Reading a nanobody interface one change at a time

The target is an SH3b domain-containing protein from Flavonifractor, and the binder is a nanobody, a single antibody domain that reaches its target mostly through three loops, CDR1, CDR2 and CDR3. Residues are numbered sequentially along each chain shown.

Target sequence: MENHAAGVVTNCLRAALYQEPRANSKVLTVITALTRVSVNIDESTDAFYKVSTSNGTQGYCMKKFIAVRR

Starting binder sequence: QVQLQESGGGLVQAGGSLRLSCAASGNISSLDNVGWYRQAPGKERELVASIFRDGYTYYADSVKGRFTISRDNAKNTVYLQMNSLKPEDTAVYYCAAPVRYRPGIDIGRPGNYDYWGQGTQVTVSS

Predicted starting complex, target first:
């Protein structure tokens, strides 16, 4: 069963995508409010969603900054 | 409509410094972010640094601690101070910005930027 969901950056001006699911890891890029992402639910942690941007950058973003559509 | 023009490039020895300027024809404070990209021959454009209206900054790992991005709204200009330059910093440097009302962007994606300068060459000799 596929466990990916659509998400959007919310509740902030911008959010970092981290290489690892922790705030002190390398920032791969920054995405701004209303950026649409694909969320890999199975690879997500308690505080971070694993997300992909439309052009394939993958990283971890704090859950509080992503609204997920189910 | 905003027009962007880079200046300040040139030839410098390794270890030297340069300051690039990105002058805007519109009110630069109305832009959500302004980024500096660079492109070396045979390579893709890569984000070097970005600055947002609220002062938040991002730097690529390859330039952290050596480059500083800043903005002067009174002069309608964004600067990139480049210190401790290395031969691998050799590239054409571009400033870029999205249209003000553009919904969500990834700052690392060149296609998310609508305004681009013509570029300024930086050459670092060993």
């Amino acid at each position: 069963m596929e466990n990916h969901a659509a998400g959007v950056v919310t509740n902030c001006l911008r959010a970092a995508l981290y290489q690892e699911p922790r705030a002190n890891s390398k920032v791969l890029t920054v995405i701004t409010a209303l950026t649409r992402v694909s969320v890999n639910i199975d690879e997500s942690t308690d505080a971070f969603y694993k997300v992909s941007t439309s052009n394939g950058t993958q990283g971890y973003c704090m859950k509080k900054f992503i609204a997920v559509r189910r | 409509q905003v027009q962007l023009q880079e200046s300040g490039g040139g030839l410098v020895q390794a270890g030297g410094s340069l300051r690039l300027s990105c002058a805007a024809s519109g009110n630069i404070s109305s832009l959500d972010n302004v980024g500096w990209y660079r492109q070396a021959p045979g390579k893709e454009r890569e984000l070097v640094a970005s600055i947002f209206r609220d002062g938040y900054t991002y730097y690529a790992d390859s330039v952290k601690g050596r480059f500083t991005i800043s903005r002067d709204n009174a002069k309608n200009t964004v600067y990139l101070q480049m210190n401790s330059l290395k031969p691998e910093d050799t590239a054409v440097y571009y400033c870029a910005a999205p249209v003000r009302y553009r919904p969500g962007i990834d700052i690392g994606r060149p296609g998310n930027y609508d305004y681009w300068g013509q570029g300024t060459q930086v050459t670092v000799s060993s």

All structures and outcomes here are computed by a prediction model; none comes from an assay. Whether any of these designs really binds is unknown.

The modelled site is a strand of the target, L28 to T32, with R14, K26, V27 and A33 close by and T53 to N55 at one end. In the starting design, binder CDR3 runs along that strand: G104, I105 and I107 pair backbone to backbone with A33, T32 and V30. Binder D106 hydrogen-bonds to T29 and rests against I31, while binder R109 reaches S54 and N55. From CDR2, binder F52 and Y56 lie against R14, D54 forms a salt bridge with R14, and Y58 touches V27. Binder D61, in the framework, pairs with K26.

Each candidate below is made from the best design so far, called the incumbent, and is compared with it.

Problem: Would ordering G to Q at position 104, in CDR3, give a better binder than the starting design?

Solution: No, a far worse binder is predicted, and the starting design remains the incumbent. G104 has no side chain and pairs through its backbone with target A33. With Q104 the model finds no placement it trusts. A likely reason is size: glutamine puts a long side chain where there was none.

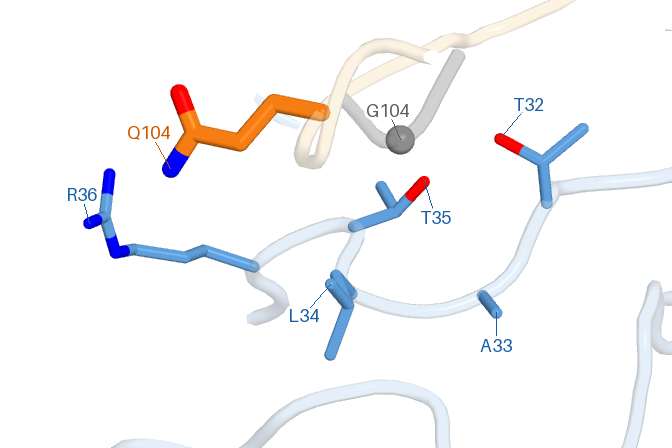
G to Q at position 104, with the old side chain gray, the new one orange and target residues T32, A33, L34, T35 and R36 blue. These views use one predicted model apiece and draw its polar contacts as dashes; a bond that most other predictions lack is treated as absent in the text.

Problem: Give a verdict on Y to R at position 56 together with Y to G at position 58, both in CDR2: tighter, looser, or same binding?

Solution: Looser, by a wide margin in the prediction, so the incumbent is unchanged. Y56 rests on target R14 and Y58 on target V27, and the candidate has no dependable pose. R56 would bring a positive charge towards the positive R14, and G58 has no side chain to cover V27. Either could plausibly hurt; the pair cannot say which does.

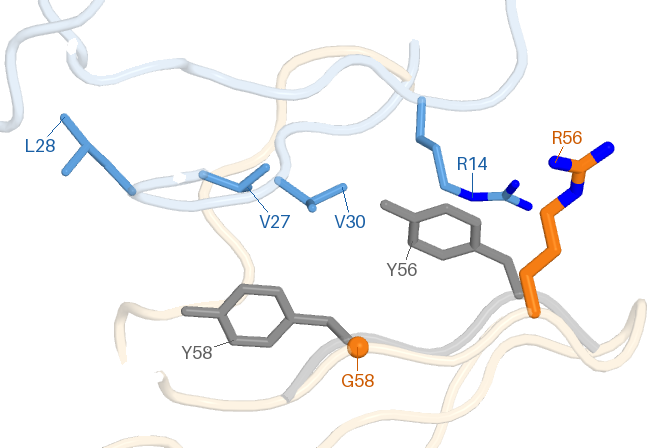
Y to R at position 56 and Y to G at position 58, laid onto the earlier design's pose, with target residues R14, V27, L28 and V30.

Problem: True or false: changing I to V at position 107 and G to N at position 108, neighbours in CDR3, makes the binder a weaker binder of the target.

Solution: False; it is predicted to become a stronger binder, and both changes carry forward into a new incumbent. V107 keeps the backbone pairing and the contact with target V30. N108 adds a side chain that hydrogen-bonds to T29 and to the backbone of L28, where G108 offered only its own backbone to T29. Binder F52 and Y56 now also touch V30, and Y58 bonds to the L28 backbone. The polar asparagine probably suits this polar stretch, though the two changes are not separated here.

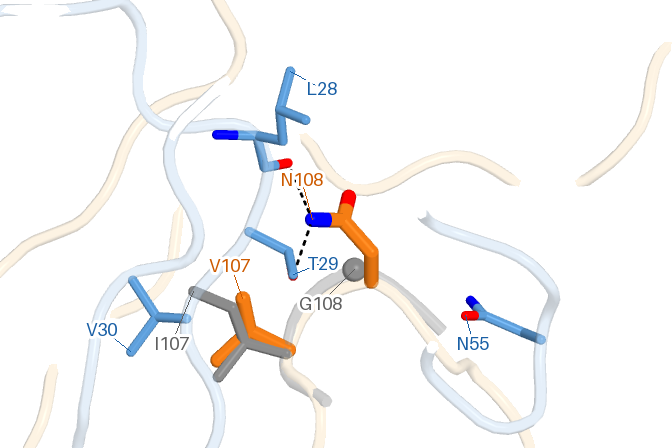
I to V at position 107 and G to N at position 108, with target residues L28, T29, V30 and N55.

Problem: Does the incumbent improve with D to Q at position 106 and N to E at position 108, both in CDR3?

Solution: No, the prediction is a worse binder, and the incumbent stays. Q106 actually gains contacts, hydrogen-bonding to target T29, T53 and T57 and touching T53 as well as I31. E108 keeps a hydrogen bond to T29 but loses the one N108 makes to the L28 backbone. Binder D61 also loses its packing against K26. Those losses may outweigh the gains, but the contacts do not settle it.

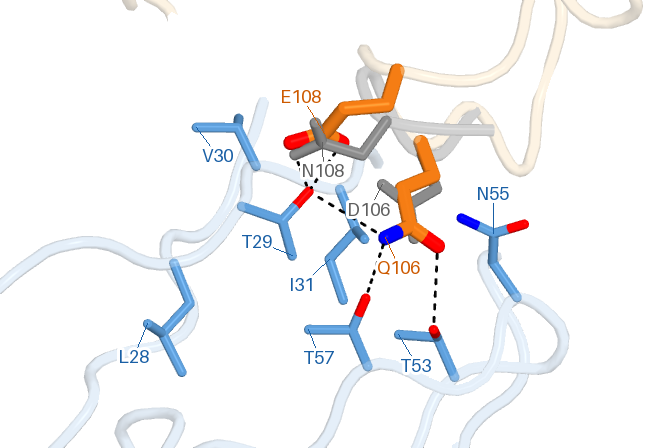
D to Q at position 106 and N to E at position 108, with target residues L28, T29, V30, I31, T53, N55 and T57.

Problem: Tighter, looser, or same: what is the verdict on N to A at position 33, in CDR1, with N to G at position 108?

Solution: Looser, and predicted to be far so; neither change is kept. N33 has no steady contact with the target, whereas N108 bonds to T29 and the L28 backbone. The candidate loses its confident placement. G108 gives up those side-chain bonds, a plausible cost, yet the starting design also has G108 and is placed well. The contacts therefore don't explain the size of the fall.

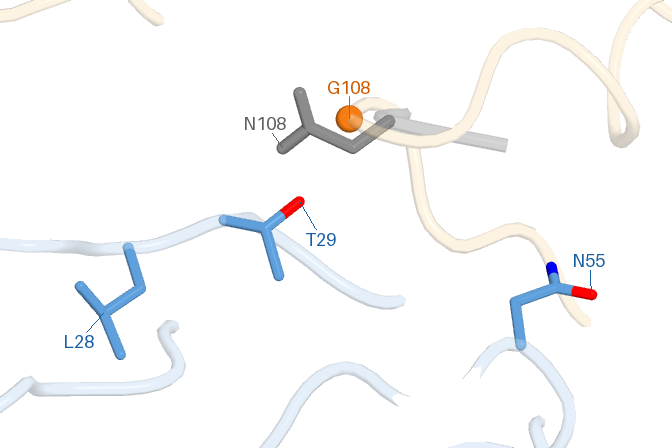
N to G at position 108, with target residues L28, T29 and N55.

Problem: True or false: Y to M at position 58 plus D to W at position 106 leaves a weaker binder of the target.

Solution: True, it is predicted to become much weaker, and the incumbent holds its place. Y58 lies across target V27, L28, T29 and V30, while D106 hydrogen-bonds to T29 and rests on I31. The new pair yields no reliable pose. W106 swaps a small charged side chain for a very large aromatic one, which may not fit there; M58 also gives up an aromatic ring, so the blame stays shared.

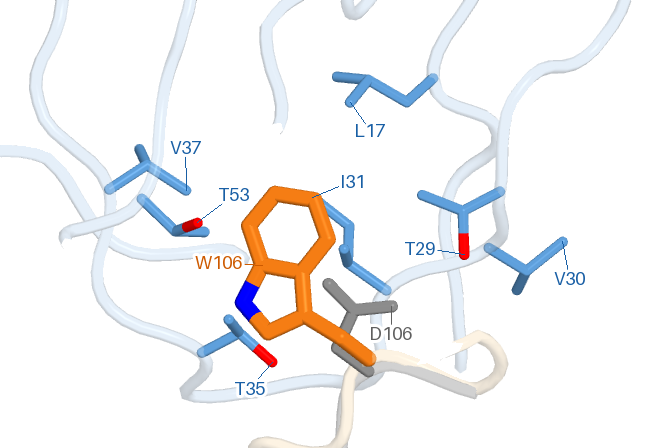
D to W at position 106, with target residues L17, T29, V30, I31, T35, V37 and T53.

Problem: Would Y to R at position 56 and N to Q at position 108 make a better binder than the incumbent?

Solution: No, a far worse one is predicted, so the incumbent is kept. Y56 sits against target R14 and V30, and N108 holds T29 and the L28 backbone. In this candidate the model cannot place the binder with confidence. Like charges at R56 and R14 are again a likely problem, but Q108 is longer than asparagine and may contribute.

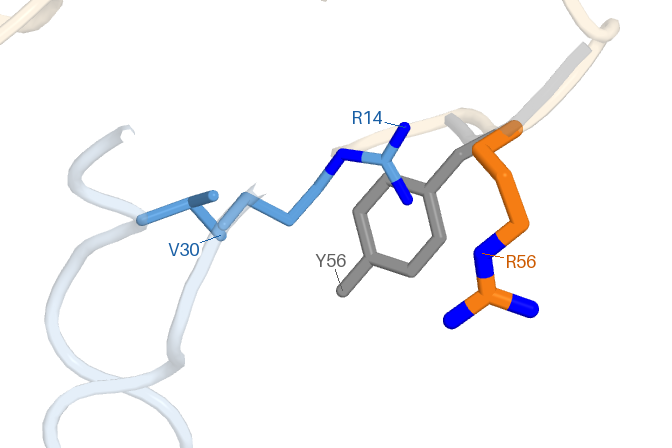
Y to R at position 56, laid onto the earlier design's pose, with target residues R14 and V30.

Problem: Give a verdict on Y to F at position 58, in CDR2, with Y to S at position 101, in CDR3: tighter, looser, or same binding?

Solution: Tighter, according to the prediction, and both changes join the incumbent. F58 keeps all of Y58's packing on target V27, L28, T29 and V30 while losing the hydrogen bond to the L28 backbone. G104 also loses its backbone pairing with A33. Position 101 has no steady target contact before or after. An aromatic, fully nonpolar ring may suit the largely greasy patch under position 58, but the contacts alone do not show why the pair gains.

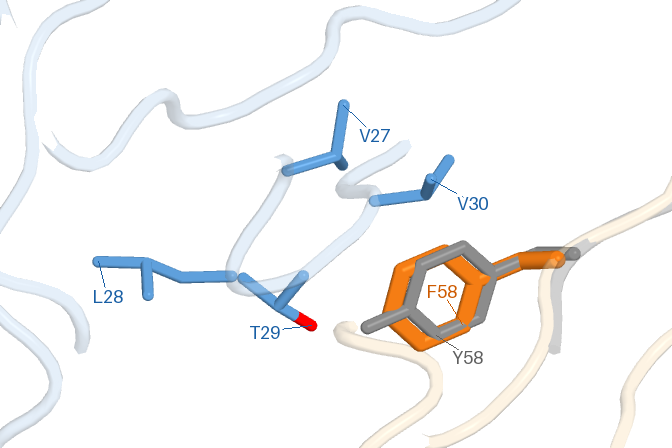
Y to F at position 58, with target residues V27, L28, T29 and V30.

Problem: True or false: I to W at position 105 with R to S at position 109, both in CDR3, weakens the binder.

Solution: True; the predicted binding becomes far weaker, and the incumbent is retained. W105 keeps every listed contact of I105: the backbone bonds to target T32 and T35 and the packing on T32. S109 trades R109's hydrogen bond to S54 for contact with N55. That list does not account for so large a drop, although tryptophan's extra bulk could be a strain.

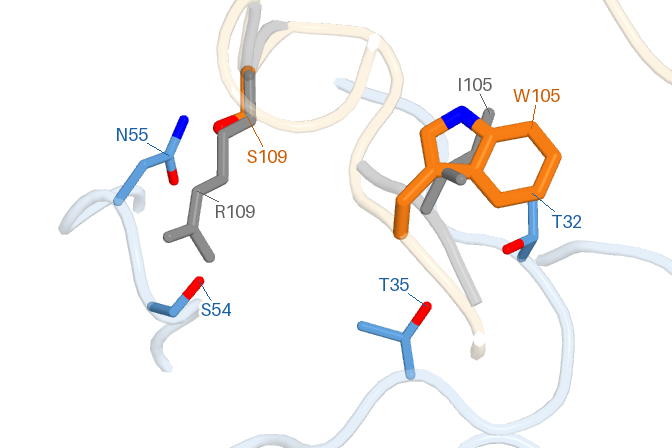
I to W at position 105 and R to S at position 109, with target residues T32, T35, S54 and N55.

Problem: Is a better binder to be had from F to N at position 52, in CDR2, and D to R at position 106, in CDR3?

Solution: No, a far worse binder is expected, and the incumbent stands. F52 covers target R14, V30 and T32; D106 hydrogen-bonds to T29 and T53 and touches I31. No trustworthy pose survives. N52 is smaller and polar, and R106 is longer with the opposite charge, so each plausibly removes something useful.

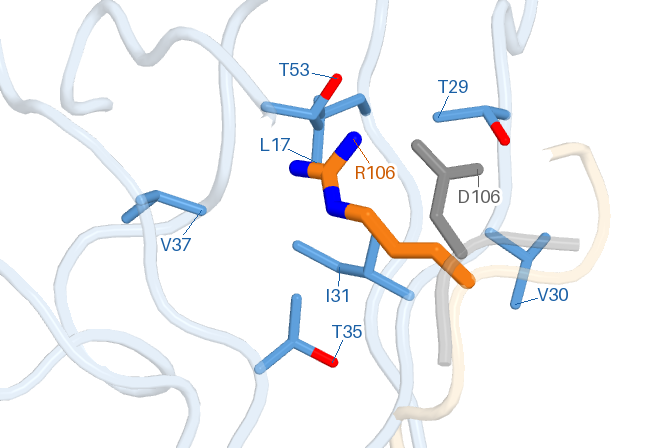
D to R at position 106, laid onto the earlier design's pose, with target residues L17, T29, V30, I31, T35, V37 and T53.

Problem: What is the verdict on V to N at position 107 along with R to N at position 109: tighter, looser, or same?

Solution: Looser, with a large predicted loss, so both changes are dropped. N107 still pairs with and touches target V30, and N109 exchanges a hydrogen bond to S54 for packing on N55. Next to them, N108 now bonds to T29 through its backbone instead of its side chain. A polar side chain at 107 is probably a poor match for the nonpolar V30.

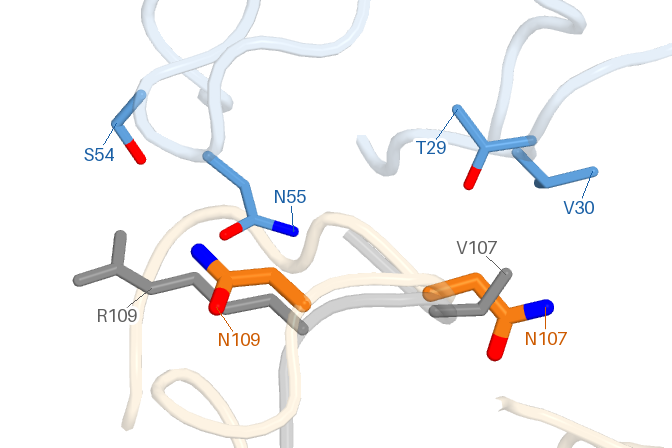
V to N at position 107 and R to N at position 109, with target residues T29, V30, S54 and N55.

Problem: True or false: R to N at position 109, on its own, makes the incumbent a weaker binder.

Solution: False, it is predicted to become a stronger binder, and N109 enters the incumbent. The hydrogen bond from R109 to target S54 goes, N109 packs on N55, and the backbone of N108 gains a hydrogen bond to N55. A shorter, uncharged side chain may sit more easily here. The previous candidate differs from this one only by N107, so the comparison points to N107 as its harmful change.

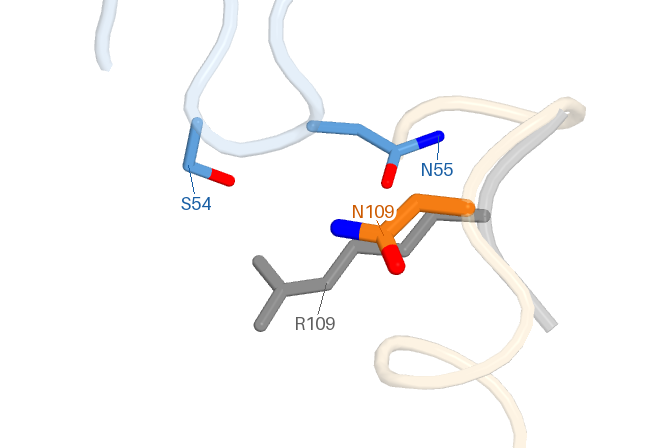
R to N at position 109, with target residues S54 and N55.

Problem: Would N to L at position 108, a single change, improve on the incumbent?

Solution: No, a worse binder is predicted, and N108 remains. L108 still touches target T29, but the side-chain hydrogen bonds to T29 and the L28 backbone vanish, as does the backbone bond to N55. Binder D106 gains contact with T53, while D61 loses packing on K26. Leucine cannot hydrogen-bond through its side chain, which likely explains much of the loss.

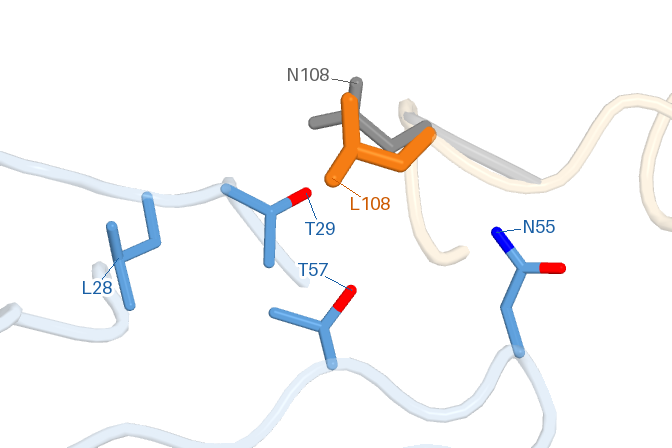
N to L at position 108, with target residues L28, T29, N55 and T57.

Problem: Tighter, looser, or same binding for D to I at position 106 and N to P at position 109?

Solution: Looser, and far so in the prediction; the incumbent is untouched. D106 gives hydrogen bonds to target T29 and T53, and N109 rests on N55. The candidate has no confident placement. I106 cannot replace those side-chain bonds, and P109 is a rigid residue in a loop, so either may be at fault.

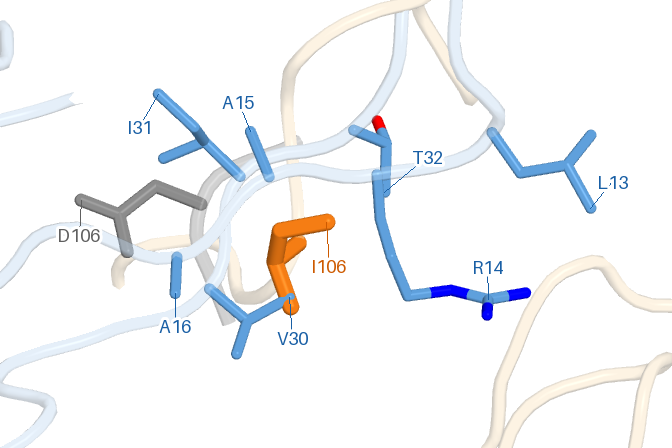
D to I at position 106, laid onto the earlier design's pose, with target residues L13, R14, A15, A16, V30, I31 and T32.

Problem: True or false: G to F at position 104 plus V to Y at position 107 yields a weaker binder than the incumbent.

Solution: True, much weaker by prediction, and neither change is carried on. In the incumbent, G104 only grazes target T32 to T35, while V107 pairs with V30 and packs on it. The model cannot settle the new pair into a pose. Both changes add a bulky ring, and crowding is the likeliest complaint.

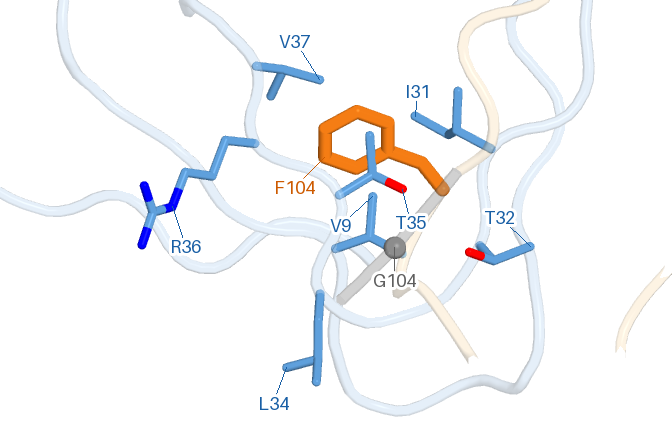
G to F at position 104, laid onto the earlier design's pose, with target residues V9, I31, T32, L34, T35, R36 and V37.

Problem: Do F to Q at position 58 and N to K at position 109 give a better binder than the incumbent?

Solution: No, the prediction is a far worse binder, so F58 and N109 stay. Q58 touches only target V30, having lost V27, L28 and T29. K109 trades packing on N55 for a hydrogen bond to S54. Binder D106 loses its bond to T53, and the N108 backbone loses N55. Replacing an aromatic ring with a polar chain probably costs much of the packing, though K109 may share the blame.

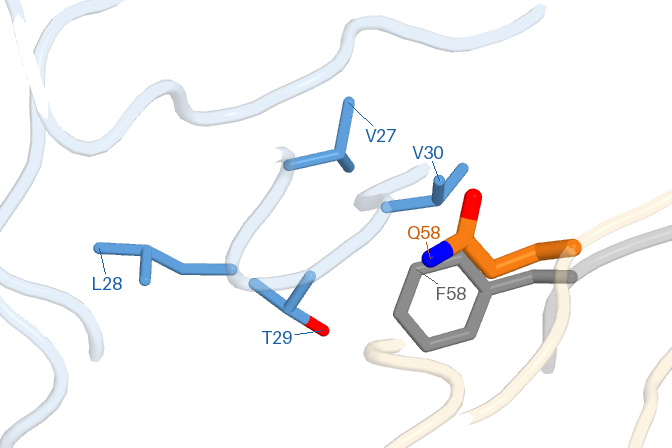
F to Q at position 58, with target residues V27, L28, T29 and V30.

Problem: Give a verdict on F to Y at position 52 with D to V at position 106: tighter, looser, or same binding?

Solution: Looser, by a large predicted margin, and the incumbent survives. Y52 keeps target R14 and T32 but loses V30. V106 packs on I31 and T53 without D106's hydrogen bonds to T29 and T53. N108 shifts its bonding too, gaining N55 and T57 and losing the L28 backbone. The missing polar side chain at 106 is a reasonable suspect, not a proven one.

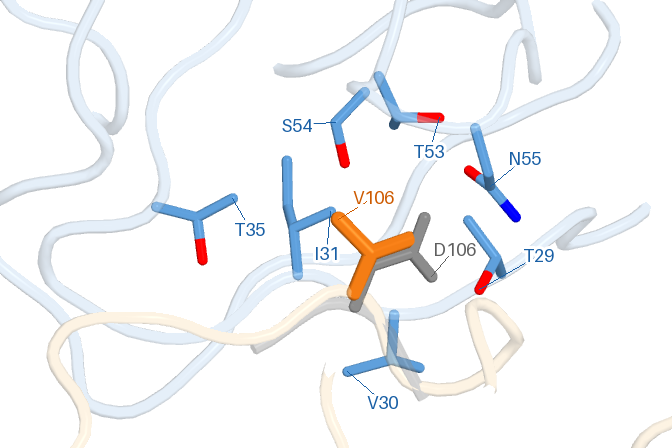
D to V at position 106, with target residues T29, V30, I31, T35, T53, S54 and N55.

Problem: True or false: V to M at position 107 and N to L at position 109 make the binder weaker.

Solution: True; it is predicted to be far weaker, and the incumbent is kept. V107 pairs with and packs on target V30, and N109 packs on N55. With M107 and L109 the placement becomes unreliable. Both new side chains are nonpolar, and L109 would face the polar N55, a possible mismatch; M107 is also longer than valine.

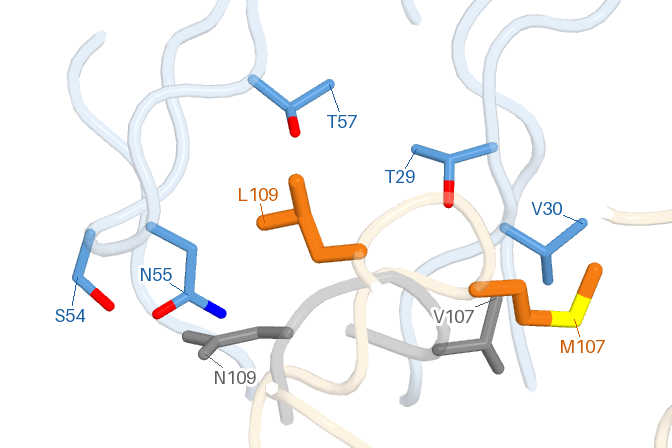
V to M at position 107 and N to L at position 109, with target residues T29, V30, S54, N55 and T57.

Problem: Would trimming CDR2 with F to A at position 52 and D to G at position 54 produce a better binder?

Solution: No, a far worse one is predicted, and the incumbent stays as it is. F52 packs on target R14, V30 and T32, and D54 forms a salt bridge with R14. A52 only brushes L13 and R14, G54 has no steady contact, and the whole pose shifts. D61 loses packing on K26, and N108 loses the L28 backbone. Removing a large ring and a charge together likely loosens the hold on R14.

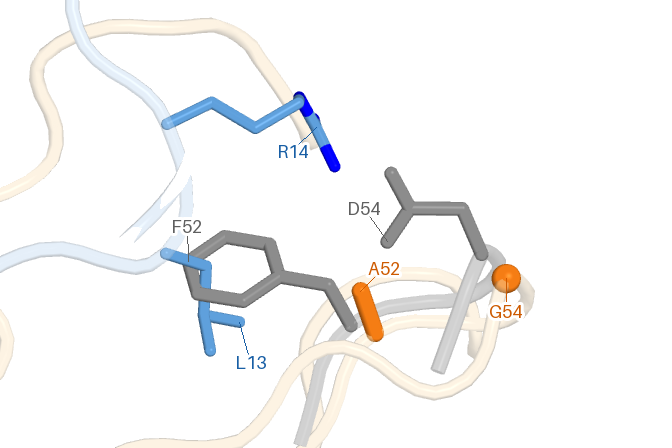
F to A at position 52 and D to G at position 54, the old binder laid onto the new pose, with target residues L13 and R14.

That is the last candidate. The best design overall is the incumbent carrying F58, S101, V107, N108 and N109, predicted to bind far better than the starting design, with a confident modelled interface.

Final binder sequence: QVQLQESGGGLVQAGGSLRLSCAASGNISSLDNVGWYRQAPGKERELVASIFRDGYTFYADSVKGRFTISRDNAKNTVYLQMNSLKPEDTAVYYCAAPVRSRPGIDVNNPGNYDYWGQGTQVTVSS

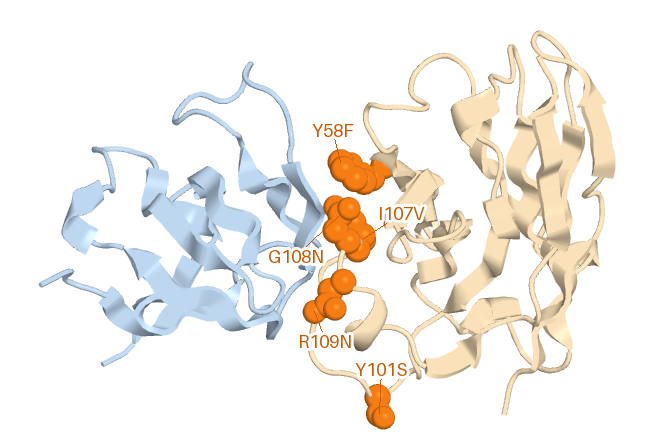
The whole final complex, target pale blue and binder pale orange, with the side chains that differ from the start as orange spheres.

What does this target want from a binder? The predictions favor a CDR3 that runs along the target strand through its backbone, with modest side chains. At position 104, keep glycine: glutamine alone fails, and phenylalanine fails in company. At 105, isoleucine is the safe choice, since the one tryptophan tried comes in a losing pair. At 107, a small nonpolar side chain such as valine suits target V30; asparagine looks harmful, and tyrosine and methionine appear only in losing pairs.

Position 108 favors asparagine, which can hydrogen-bond to T29 and the L28 backbone. Leucine alone is worse, and glutamate, glycine and glutamine all sit in losing pairs. At 109, asparagine beats arginine by itself, while lysine, proline and leucine are doubtful. At 106, keep aspartate, which bonds to T29 and T53; every replacement tried loses, though always beside another change.

In CDR2, the predictions favor an aromatic ring at 52 and at 58, phenylalanine in both cases, to cover V30 and its neighbours. Keep tyrosine at 56, and avoid arginine there, facing R14. Aspartate at 54 answers the positive charge of R14, as framework D61 does that of K26; D54 is tested only together with F52, and D61 not at all.

Above all, the predictions warn against bulk beside the strand, polar side chains over V30, and the loss of well-placed polar groups near T29. More contacts do not guarantee a better prediction, and a lost hydrogen bond need not mean a worse one.